The target was an ASCH domain-containing protein from Betaproteobacteria, possibly a single domain of a longer chain, with the sequence: MDKLATYVGAIHGQPSAVKIVGVETKRESWSDQGFDVDRQETVYSFDNGVVIRRVVELDDFPADLACAECWINYDVIEHGRGRTVSPSSKSFDNACRETFWLKFHSEPRV

The starting design was a 72-residue minibinder with the sequence: GLSKEEIAEAMMAEVRRKVDSGEYKNAFDLREPKRKVMGYLLRNRFSKEYIARVEAFFAEASPILTALEDAQ

Here is the predicted structure of the unmutated complex.
Amino acid sequence: MDKLATYVGAIHGQPSAVKIVGVETKRESWSDQGFDVDRQETVYSFDNGVVIRRVVELDDFPADLACAECWINYDVIEHGRGRTVSPSSKSFDNACRETFWLKFHSEPRV
Amino acid sequence: GLSKEEIAEAMMAEVRRKVDSGEYKNAFDLREPKRKVMGYLLRNRFSKEYIARVEAFFAEASPILTALEDAQ
């Protein structure tokens, strides 16, 4: 059982036992309900066959830029041979929640 | 028919039902319903007080859906 946080850590440049070997990014923008929406989808391929998709959607300018509202989703697209990455999906409604989650699951404490 | 207030209440009732029923699987699923509700409120010039209450609802729903996602 592999932890999703190990792969998310690698995506954010943390030391990791897994290495990113492919990155493909797509961007699109549209207007929805009067809001400008920016979507970025990045597919990360790892040296062990795991494939993870990260999606970020930003709406119009929120009230506070420090932890502006943005929608973040991780999905495990491929688990790789003989392994399961868990959880297979994780979502956040701002970057601060993503940061706290990663810190909590990546700390090497006892 | 319905007044703008009745329409907004119906929209919020539907969102609450989906949160309670587990139809939204995680916080990411809230992005579209929030845009739809907030867009309607802004276009129809609802009060700042009403808009703040709706924003508070979504802010409270997000950690609930996150906890349910984590329990899976």

The site lay mostly on the target's β-strands and adjoining loops. It offered exposed aromatic side chains (Phe35 and Trp71), acidic ones (Asp32, Glu57, Asp59 and Glu69), and a polar stretch including Lys90, Ser91 and Asp93. The binder faced it mainly with its second and third helices. Each round made one or more swaps in the parent, the best design up to that point, and was judged against it. All structures were modelled, and the effects on binding are estimates that have not been tested by experiment.

## Round 1: Phe28→Ile

Swapping Phe28→Ile in the binder's second helix gave a predicted loss of affinity. The ring had rested against the target's Val55, Trp71, Ile72 and Asn73, whereas isoleucine reached only Trp71 and Ser91. The binder's Asn26 also lost its hydrogen bond to the target's Ser91. A shorter, branched side chain probably could not cover the same surface, and the parent was kept.

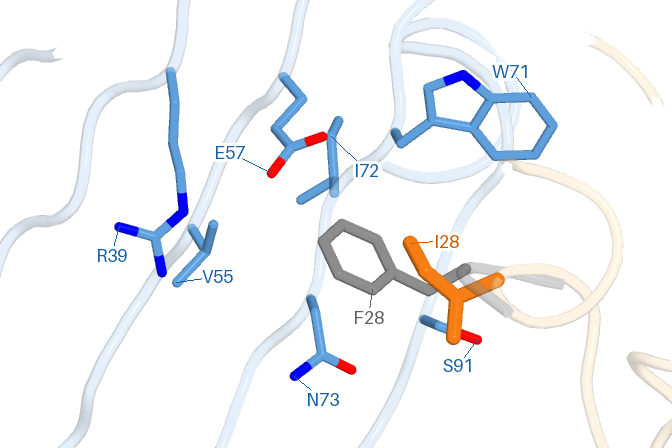
Phe28→Ile near the target's Val55, Trp71, Ile72 and Asn73, with the old side chain in gray, the new one in orange and target residues in blue. These views use one predicted model apiece and draw its polar contacts as dashes; the description keeps to bonds found in a majority of the models.

## Round 2: Pro63→Gln and Glu69→Asn

Together, Pro63→Gln and Glu69→Asn in the third helix were predicted to be tolerated, with no clear change. Either residue at position 63 only grazed the target's Arg97. The binder's Glu69 had formed a salt bridge with the target's Lys90 and hydrogen bonds to Ser91, while asparagine merely brushed Ser89. The contacts did not explain why this cost so little. Neither swap was retained.

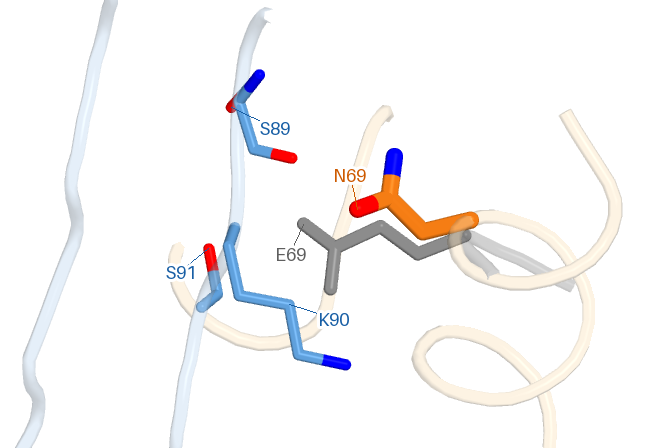
Glu69→Asn beside the target's Ser89, Lys90 and Ser91.

## Round 3: Glu69→Asp

With Glu69→Asp alone, predicted affinity was essentially unchanged. The shorter acid lost the salt bridge but still touched the target's Lys90 and hydrogen-bonded to the Ser91 backbone. New contacts, from the binder's Pro63 to the target's Arg97 and from its Thr66 to Lys90, may have compensated. The parent kept its glutamate.

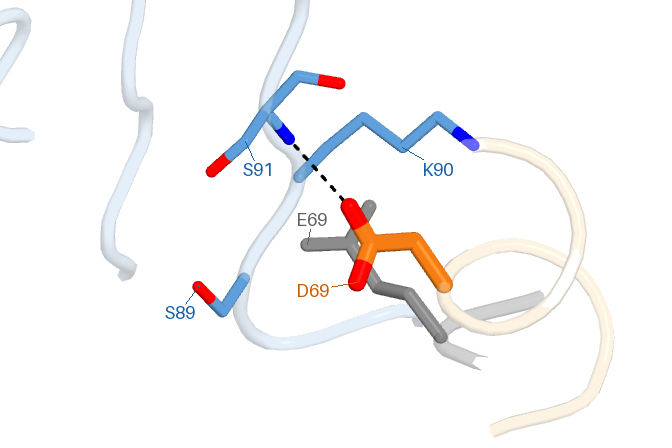
Glu69→Asp with the target's Ser89, Lys90 and Ser91.

## Round 4: Leu30→Ile and Glu69→Leu

The design carrying Leu30→Ile and Glu69→Leu was expected to be a weaker binder. Leu30 had leaned on the target's Trp71, and Glu69 had engaged its Lys90 and Ser91, but neither replacement made a lasting contact. Isoleucine branches closer to the backbone, and leucine has no polar tip for hydrogen bonding, so either swap could have been responsible. Both were discarded.

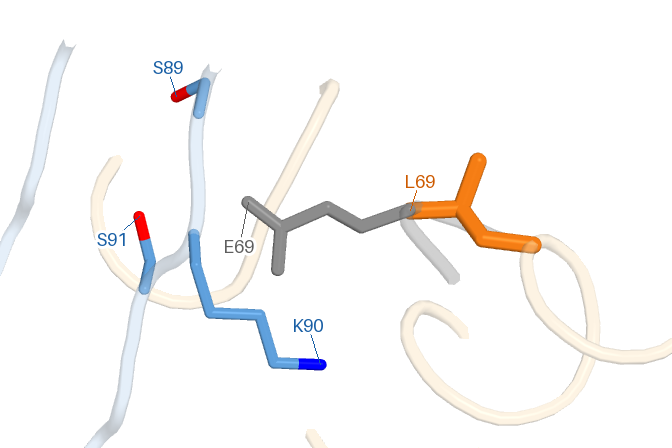
Glu69→Leu next to the target's Ser89, Lys90 and Ser91.

## Round 5: Arg35→Ala

Arg35→Ala was predicted to be severely damaging. In the parent, this second-helix arginine lay across the target's Phe35 and Val37 and formed salt bridges with its Asp32, Glu57 and Asp59. The variant could not be placed reliably on the target. Alanine offers neither reach nor positive charge, which probably left this acidic patch without a partner. Arginine was retained.

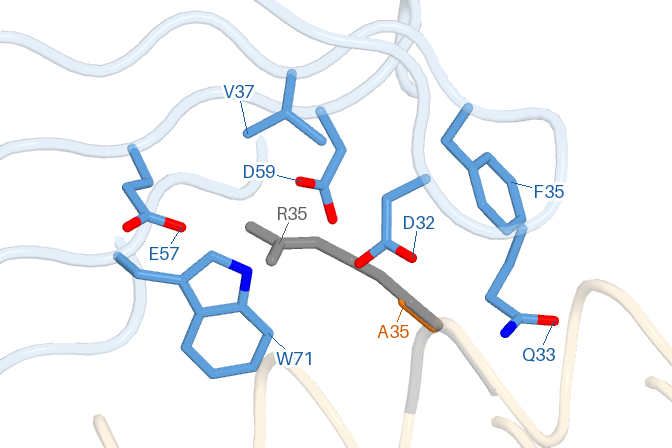
Arg35→Ala, overlaid on the parent's pose, among the target's Asp32, Phe35, Val37, Glu57 and Asp59.

## Round 6: Leu30→Tyr and Asp70→Glu

Combining Leu30→Tyr with Asp70→Glu gave a predicted gain. Tyr30 touched the target's Trp71 more lightly than leucine had, and Glu70 preserved the salt bridge to its Lys90. Elsewhere, the binder's Ala27 met the target's Asp93 and its Leu42 reached Phe61 and Pro62, although Arg35 lost hold of the target's Asp32. A small adjustment across the interface may have helped, but neither swap could be credited alone. This design became the parent.

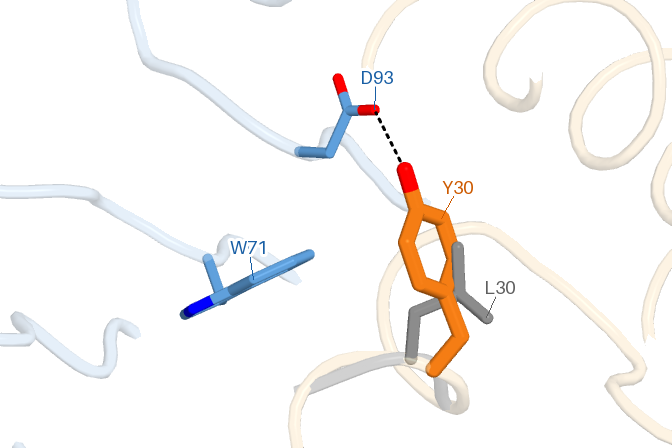
Leu30→Tyr near the target's Trp71 and Asp93.

## Round 7: Arg35→Gln and Met38→Phe

Predicted affinity was far lower after Arg35→Gln and Met38→Phe, and the binding mode became uncertain. Glutamine is polar but cannot reproduce arginine's salt bridges to the target's Glu57 and Asp59. One helical turn away, a rigid ring replaced the flexible methionine that had touched the target's Phe61. The lost charge may have been enough, though the effects could not be separated. The parent stood.

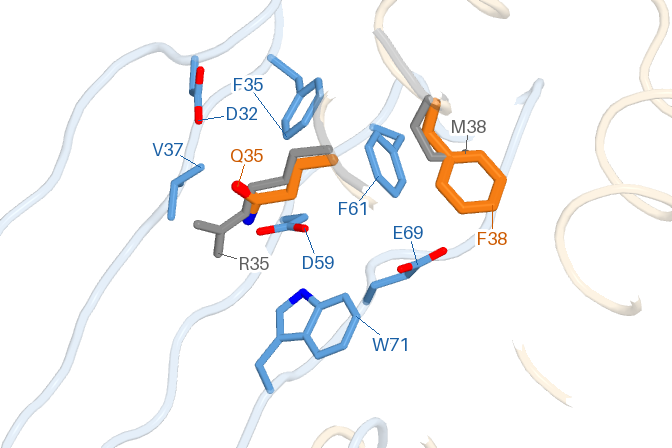
Arg35→Gln and Met38→Phe, superposed on the parent's pose, with the target's Phe35, Val37, Asp59 and Phe61.

## Round 8: Arg35→Phe and Glu69→Asp

A large predicted loss followed Arg35→Phe with Glu69→Asp, and no dependable complex emerged. Phenylalanine might suit the target's Phe35 and Val37, but it brings no positive charge to Glu57 and Asp59. Aspartate shortened the side chain facing the target's Lys90, a change tolerated in the earlier parent, so the missing arginine was the likelier cause. The pair was dropped.

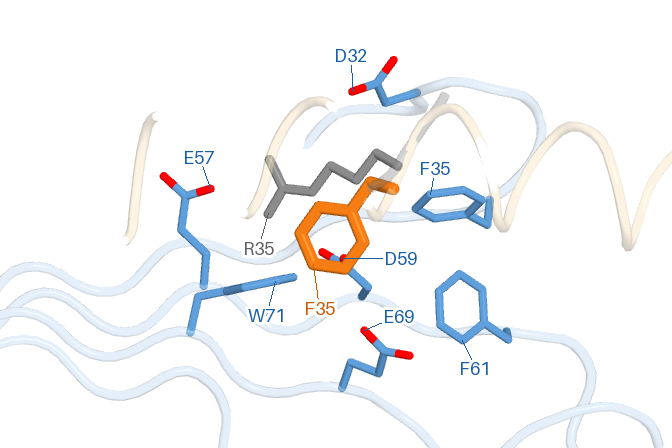
Arg35→Phe, laid onto the parent's pose, near the target's Phe35, Glu57 and Asp59.

## Round 9: Ile51→Leu and Glu69→Lys

With Ile51→Leu and Glu69→Lys, the design was expected to be a much weaker binder. Ile51, in the third helix, had only skimmed the target's Leu65 and Ala66, and leucine made no persistent contact. Lys69 gave up the bonds to the target's Lys90 and Ser91 and placed like charges near each other. Repulsion plausibly contributed, though it was not tested alone. Neither swap was kept.

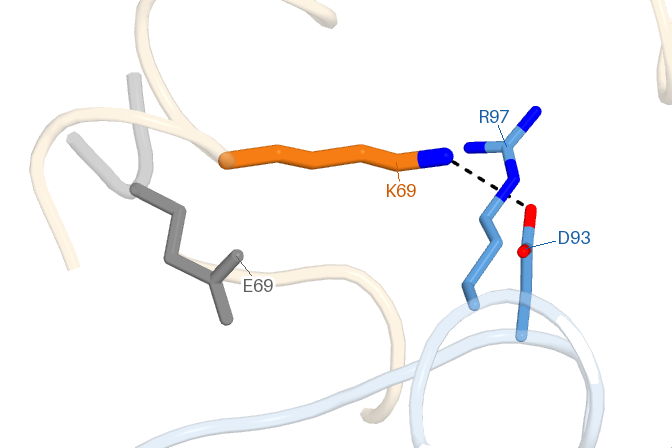
Glu69→Lys, with the old binder laid onto the new pose and the target's Asp93 and Arg97 shown.

## Round 10: Glu32→Arg

The charge reversal Glu32→Arg was predicted to be highly damaging. The binder's Glu32 had sat near the target's Asp32, so a positive side chain might have been expected to turn repulsion into attraction. Instead, the variant had no well-defined position on the target, a result the parent's contacts did not explain. Glutamate stayed.

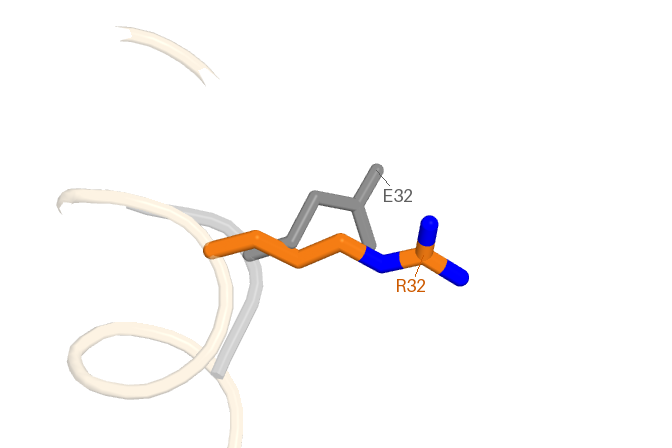
Glu32→Arg, overlaid on the parent's pose, with no target residue close enough to be drawn.

## Round 11: Phe28→Ile

Made in the current parent, Phe28→Ile again lowered predicted affinity. Isoleucine held on to the target's Trp71 and Asn73 and picked up Ser91, but no longer reached Val55, Glu57 or Ile72. A loss in both backgrounds suggested that this surface suited a broad, flat ring, and phenylalanine remained.

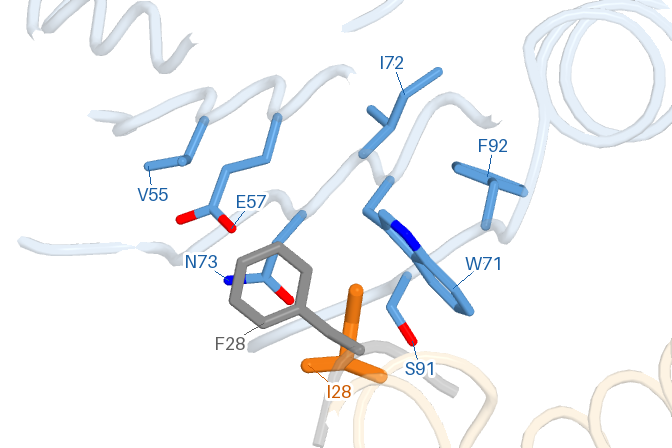
Phe28→Ile with the target's Val55, Glu57, Trp71, Ile72, Asn73 and Ser91.

## Round 12: Ile51→Val and Glu69→Gln

Ile51→Val together with Glu69→Gln produced a predicted loss. Val51 settled against the target's Leu65, which isoleucine had only brushed. Gln69 still touched the target's Lys90, but without a salt bridge, and it hydrogen-bonded to the backbone of Ser89 instead of to Ser91. The new contacts apparently did not make up for the old ones, and the parent was unchanged.

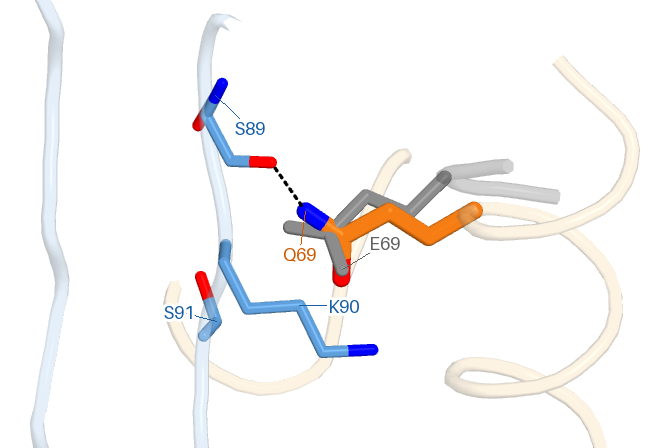
Glu69→Gln beside the target's Ser89, Lys90 and Ser91.

## Round 13: Lys34→Gln

Predicted affinity fell sharply with Lys34→Gln, which left the complex poorly defined. The binder's lysine had run alongside the target's Trp71 and ended in a salt bridge with the target's own Glu69. Its hydrocarbon stem and charged tip seemed well matched to an indole beside an acid, and the shorter, neutral glutamine probably served neither as well. Lysine was kept.

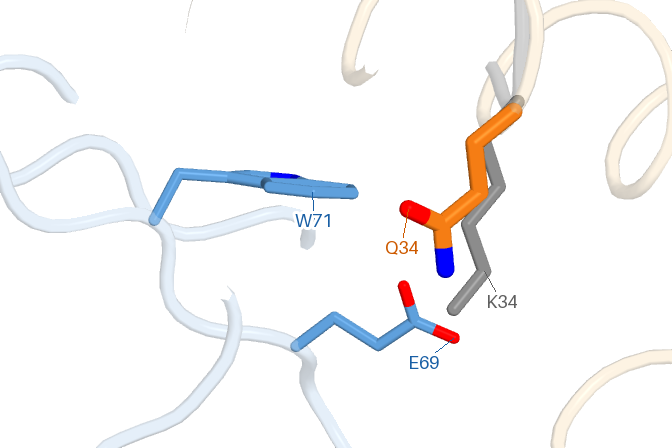
Lys34→Gln, superposed on the parent's pose, with the target's Glu69 and Trp71.

## Round 14: Arg35→Tyr and Ala59→Val

The pairing of Arg35→Tyr with Ala59→Val was predicted to be very damaging, and its placement on the target was unreliable. Tyrosine can donate a hydrogen bond but cannot replace the salt bridges to the target's Glu57 and Asp59. The binder's Ala59 had made only glancing contact with the target's Arg97. Earlier results pointed to the arginine swap, without excluding a cost from valine. Both were set aside.

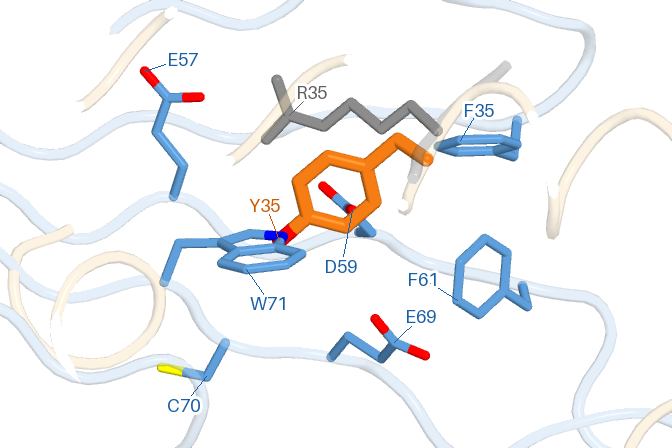
Arg35→Tyr, laid onto the parent's pose, among the target's Phe35, Glu57, Asp59 and Phe61.

## Round 15: Glu69→Gln

On its own, Glu69→Gln gave a large predicted loss. The amide scarcely reached the target's Lys90 and Ser91, losing the salt bridge and hydrogen bonds, while the binder's Arg43 lost its bond to the backbone of the target's Gln33. This parent appeared to depend on the acid, although charge was no universal requirement, since asparagine had been tolerated in round 2. Why the loss exceeded that of round 12 was unclear. Glutamate was retained.

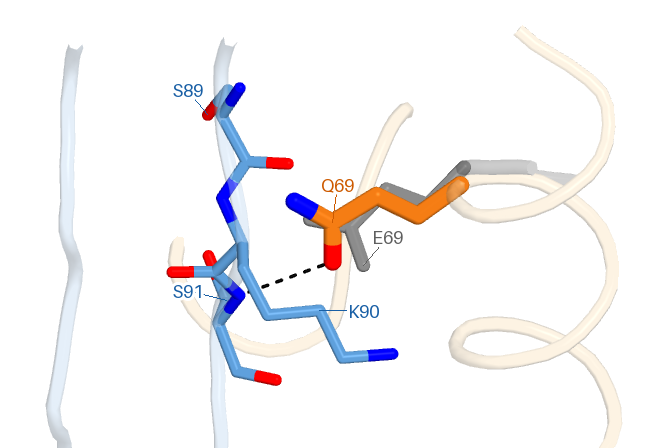
Glu69→Gln near the target's Ser89, Lys90 and Ser91.

## Round 16: Ala27→Phe

Ala27→Phe, early in the second helix, was predicted to be strongly advantageous. Alanine had touched only the target's Asp93. Phenylalanine kept that contact, extended to Trp71, Ser91 and Phe92, and made a backbone hydrogen bond to Ser91. The ring probably filled space that a methyl group had left open, burying aromatic surface and outweighing the lost hydrogen bond between the binder's Ser62 and the target's Arg97. This design became the parent.

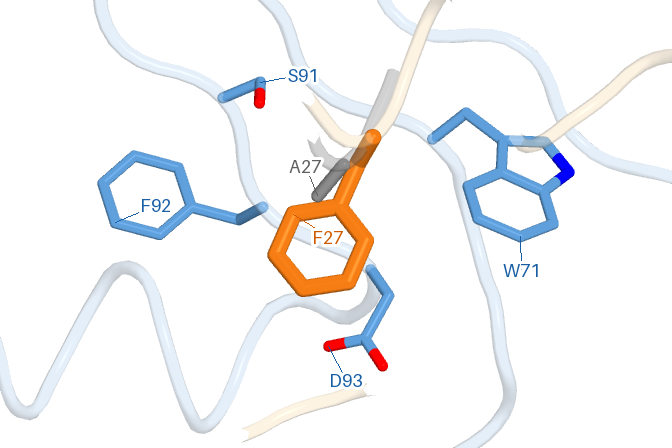
Ala27→Phe with the target's Trp71, Ser91, Phe92 and Asp93.

## Round 17: Tyr30→Asn

The Tyr30→Asn variant was expected to be a far weaker binder, with no trustworthy arrangement on the target. In this parent, tyrosine rested against the target's Trp71. Because leucine had also reached that ring, whereas isoleucine had not, the position seemed to need nonpolar bulk of a suitable shape, which a small amide lacks. Tyrosine stayed.

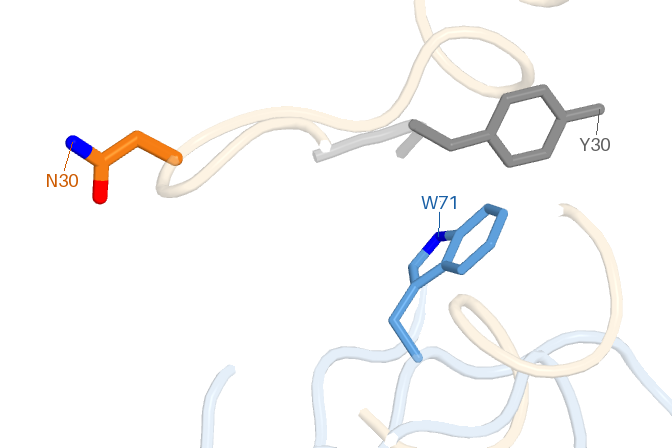
Tyr30→Asn, overlaid on the parent's pose, beside the target's Trp71.

## Round 18: Asn26→Ala and Arg31→Gln

Asn26→Ala with Arg31→Gln brought a steep predicted loss and an uncertain binding mode. Asn26, in the loop before the second helix, by now only grazed the target's Ser91. Arg31 had lain against the target's Trp71 and formed a salt bridge with its Glu57, despite the like charge of its Arg39 nearby. Losing that bridge was a plausible cause, but neither swap was isolated. The parent was kept.

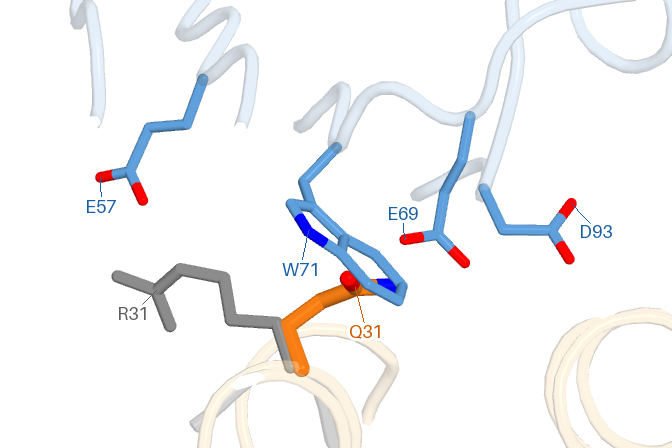
Arg31→Gln, superposed on the parent's pose, near the target's Glu57, Glu69 and Trp71.

## Round 19: Asn26→Ala and Arg35→Tyr

Predicted affinity was much lower with Asn26→Ala and Arg35→Tyr, and the binder could not be positioned with confidence. Alanine replaced a residue in slight contact with the target's Ser91, while tyrosine removed the charge paired with its Glu57 and Asp59. Even with Phe27 present, the interface apparently still relied on Arg35, though Asn26 may also have mattered. Neither swap was carried forward.

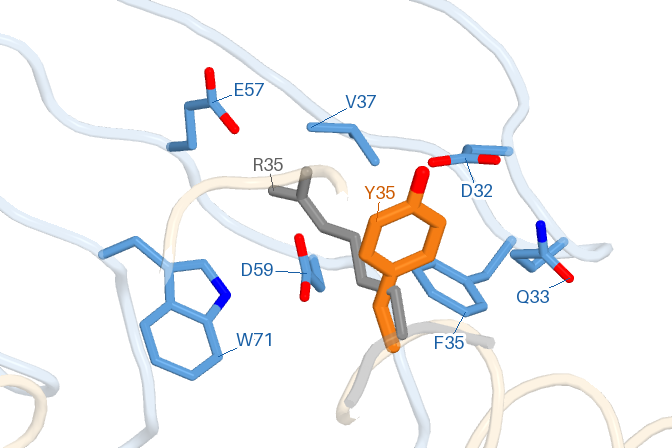
Arg35→Tyr, laid onto the parent's pose, with the target's Asp32, Phe35, Val37, Glu57 and Asp59.

## The final design and what the target favored

The best design came from round 16 and carried Ala27→Phe, Leu30→Tyr and Asp70→Glu. Its interface was modelled with confidence, and its predicted affinity was far higher than that of the starting design. Its sequence was: GLSKEEIAEAMMAEVRRKVDSGEYKNFFDYREPKRKVMGYLLRNRFSKEYIARVEAFFAEASPILTALEEAQ

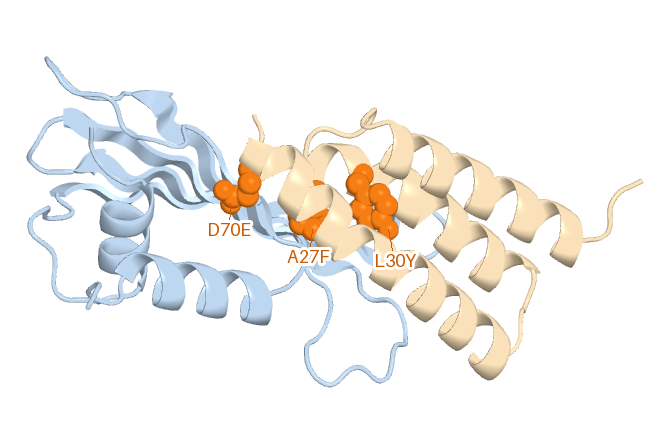
The final complex, with the target in pale blue, the binder in pale orange and the side chains that differ from the start as orange spheres.

The predictions favored a second helix that surrounded the target's Trp71 with large side chains. Phenylalanine at binder position 27 gave the clearest gain by also reaching the target's Ser91, Phe92 and Asp93. Position 28 preferred phenylalanine to isoleucine, and position 30 accommodated tyrosine or leucine but fared badly with asparagine.

The same helix was favored when it presented long, positive side chains to the target's acids: Arg35 to Glu57 and Asp59, Lys34 to the target's Glu69 and, on less direct evidence, Arg31 to Glu57. On the third helix, acids at binder positions 69 and 70 complemented the target's Lys90. Glutamate was the safest choice at 69, although aspartate, and asparagine in a paired swap, were tolerated in the starting design.

The predictions argued against neutral replacements for the binder's Arg35 or Lys34, against glutamine at 69 and, from paired swaps only, against leucine or lysine there. They also disfavored arginine at binder position 32, where apparent charge complementarity with the target proved a poor guide.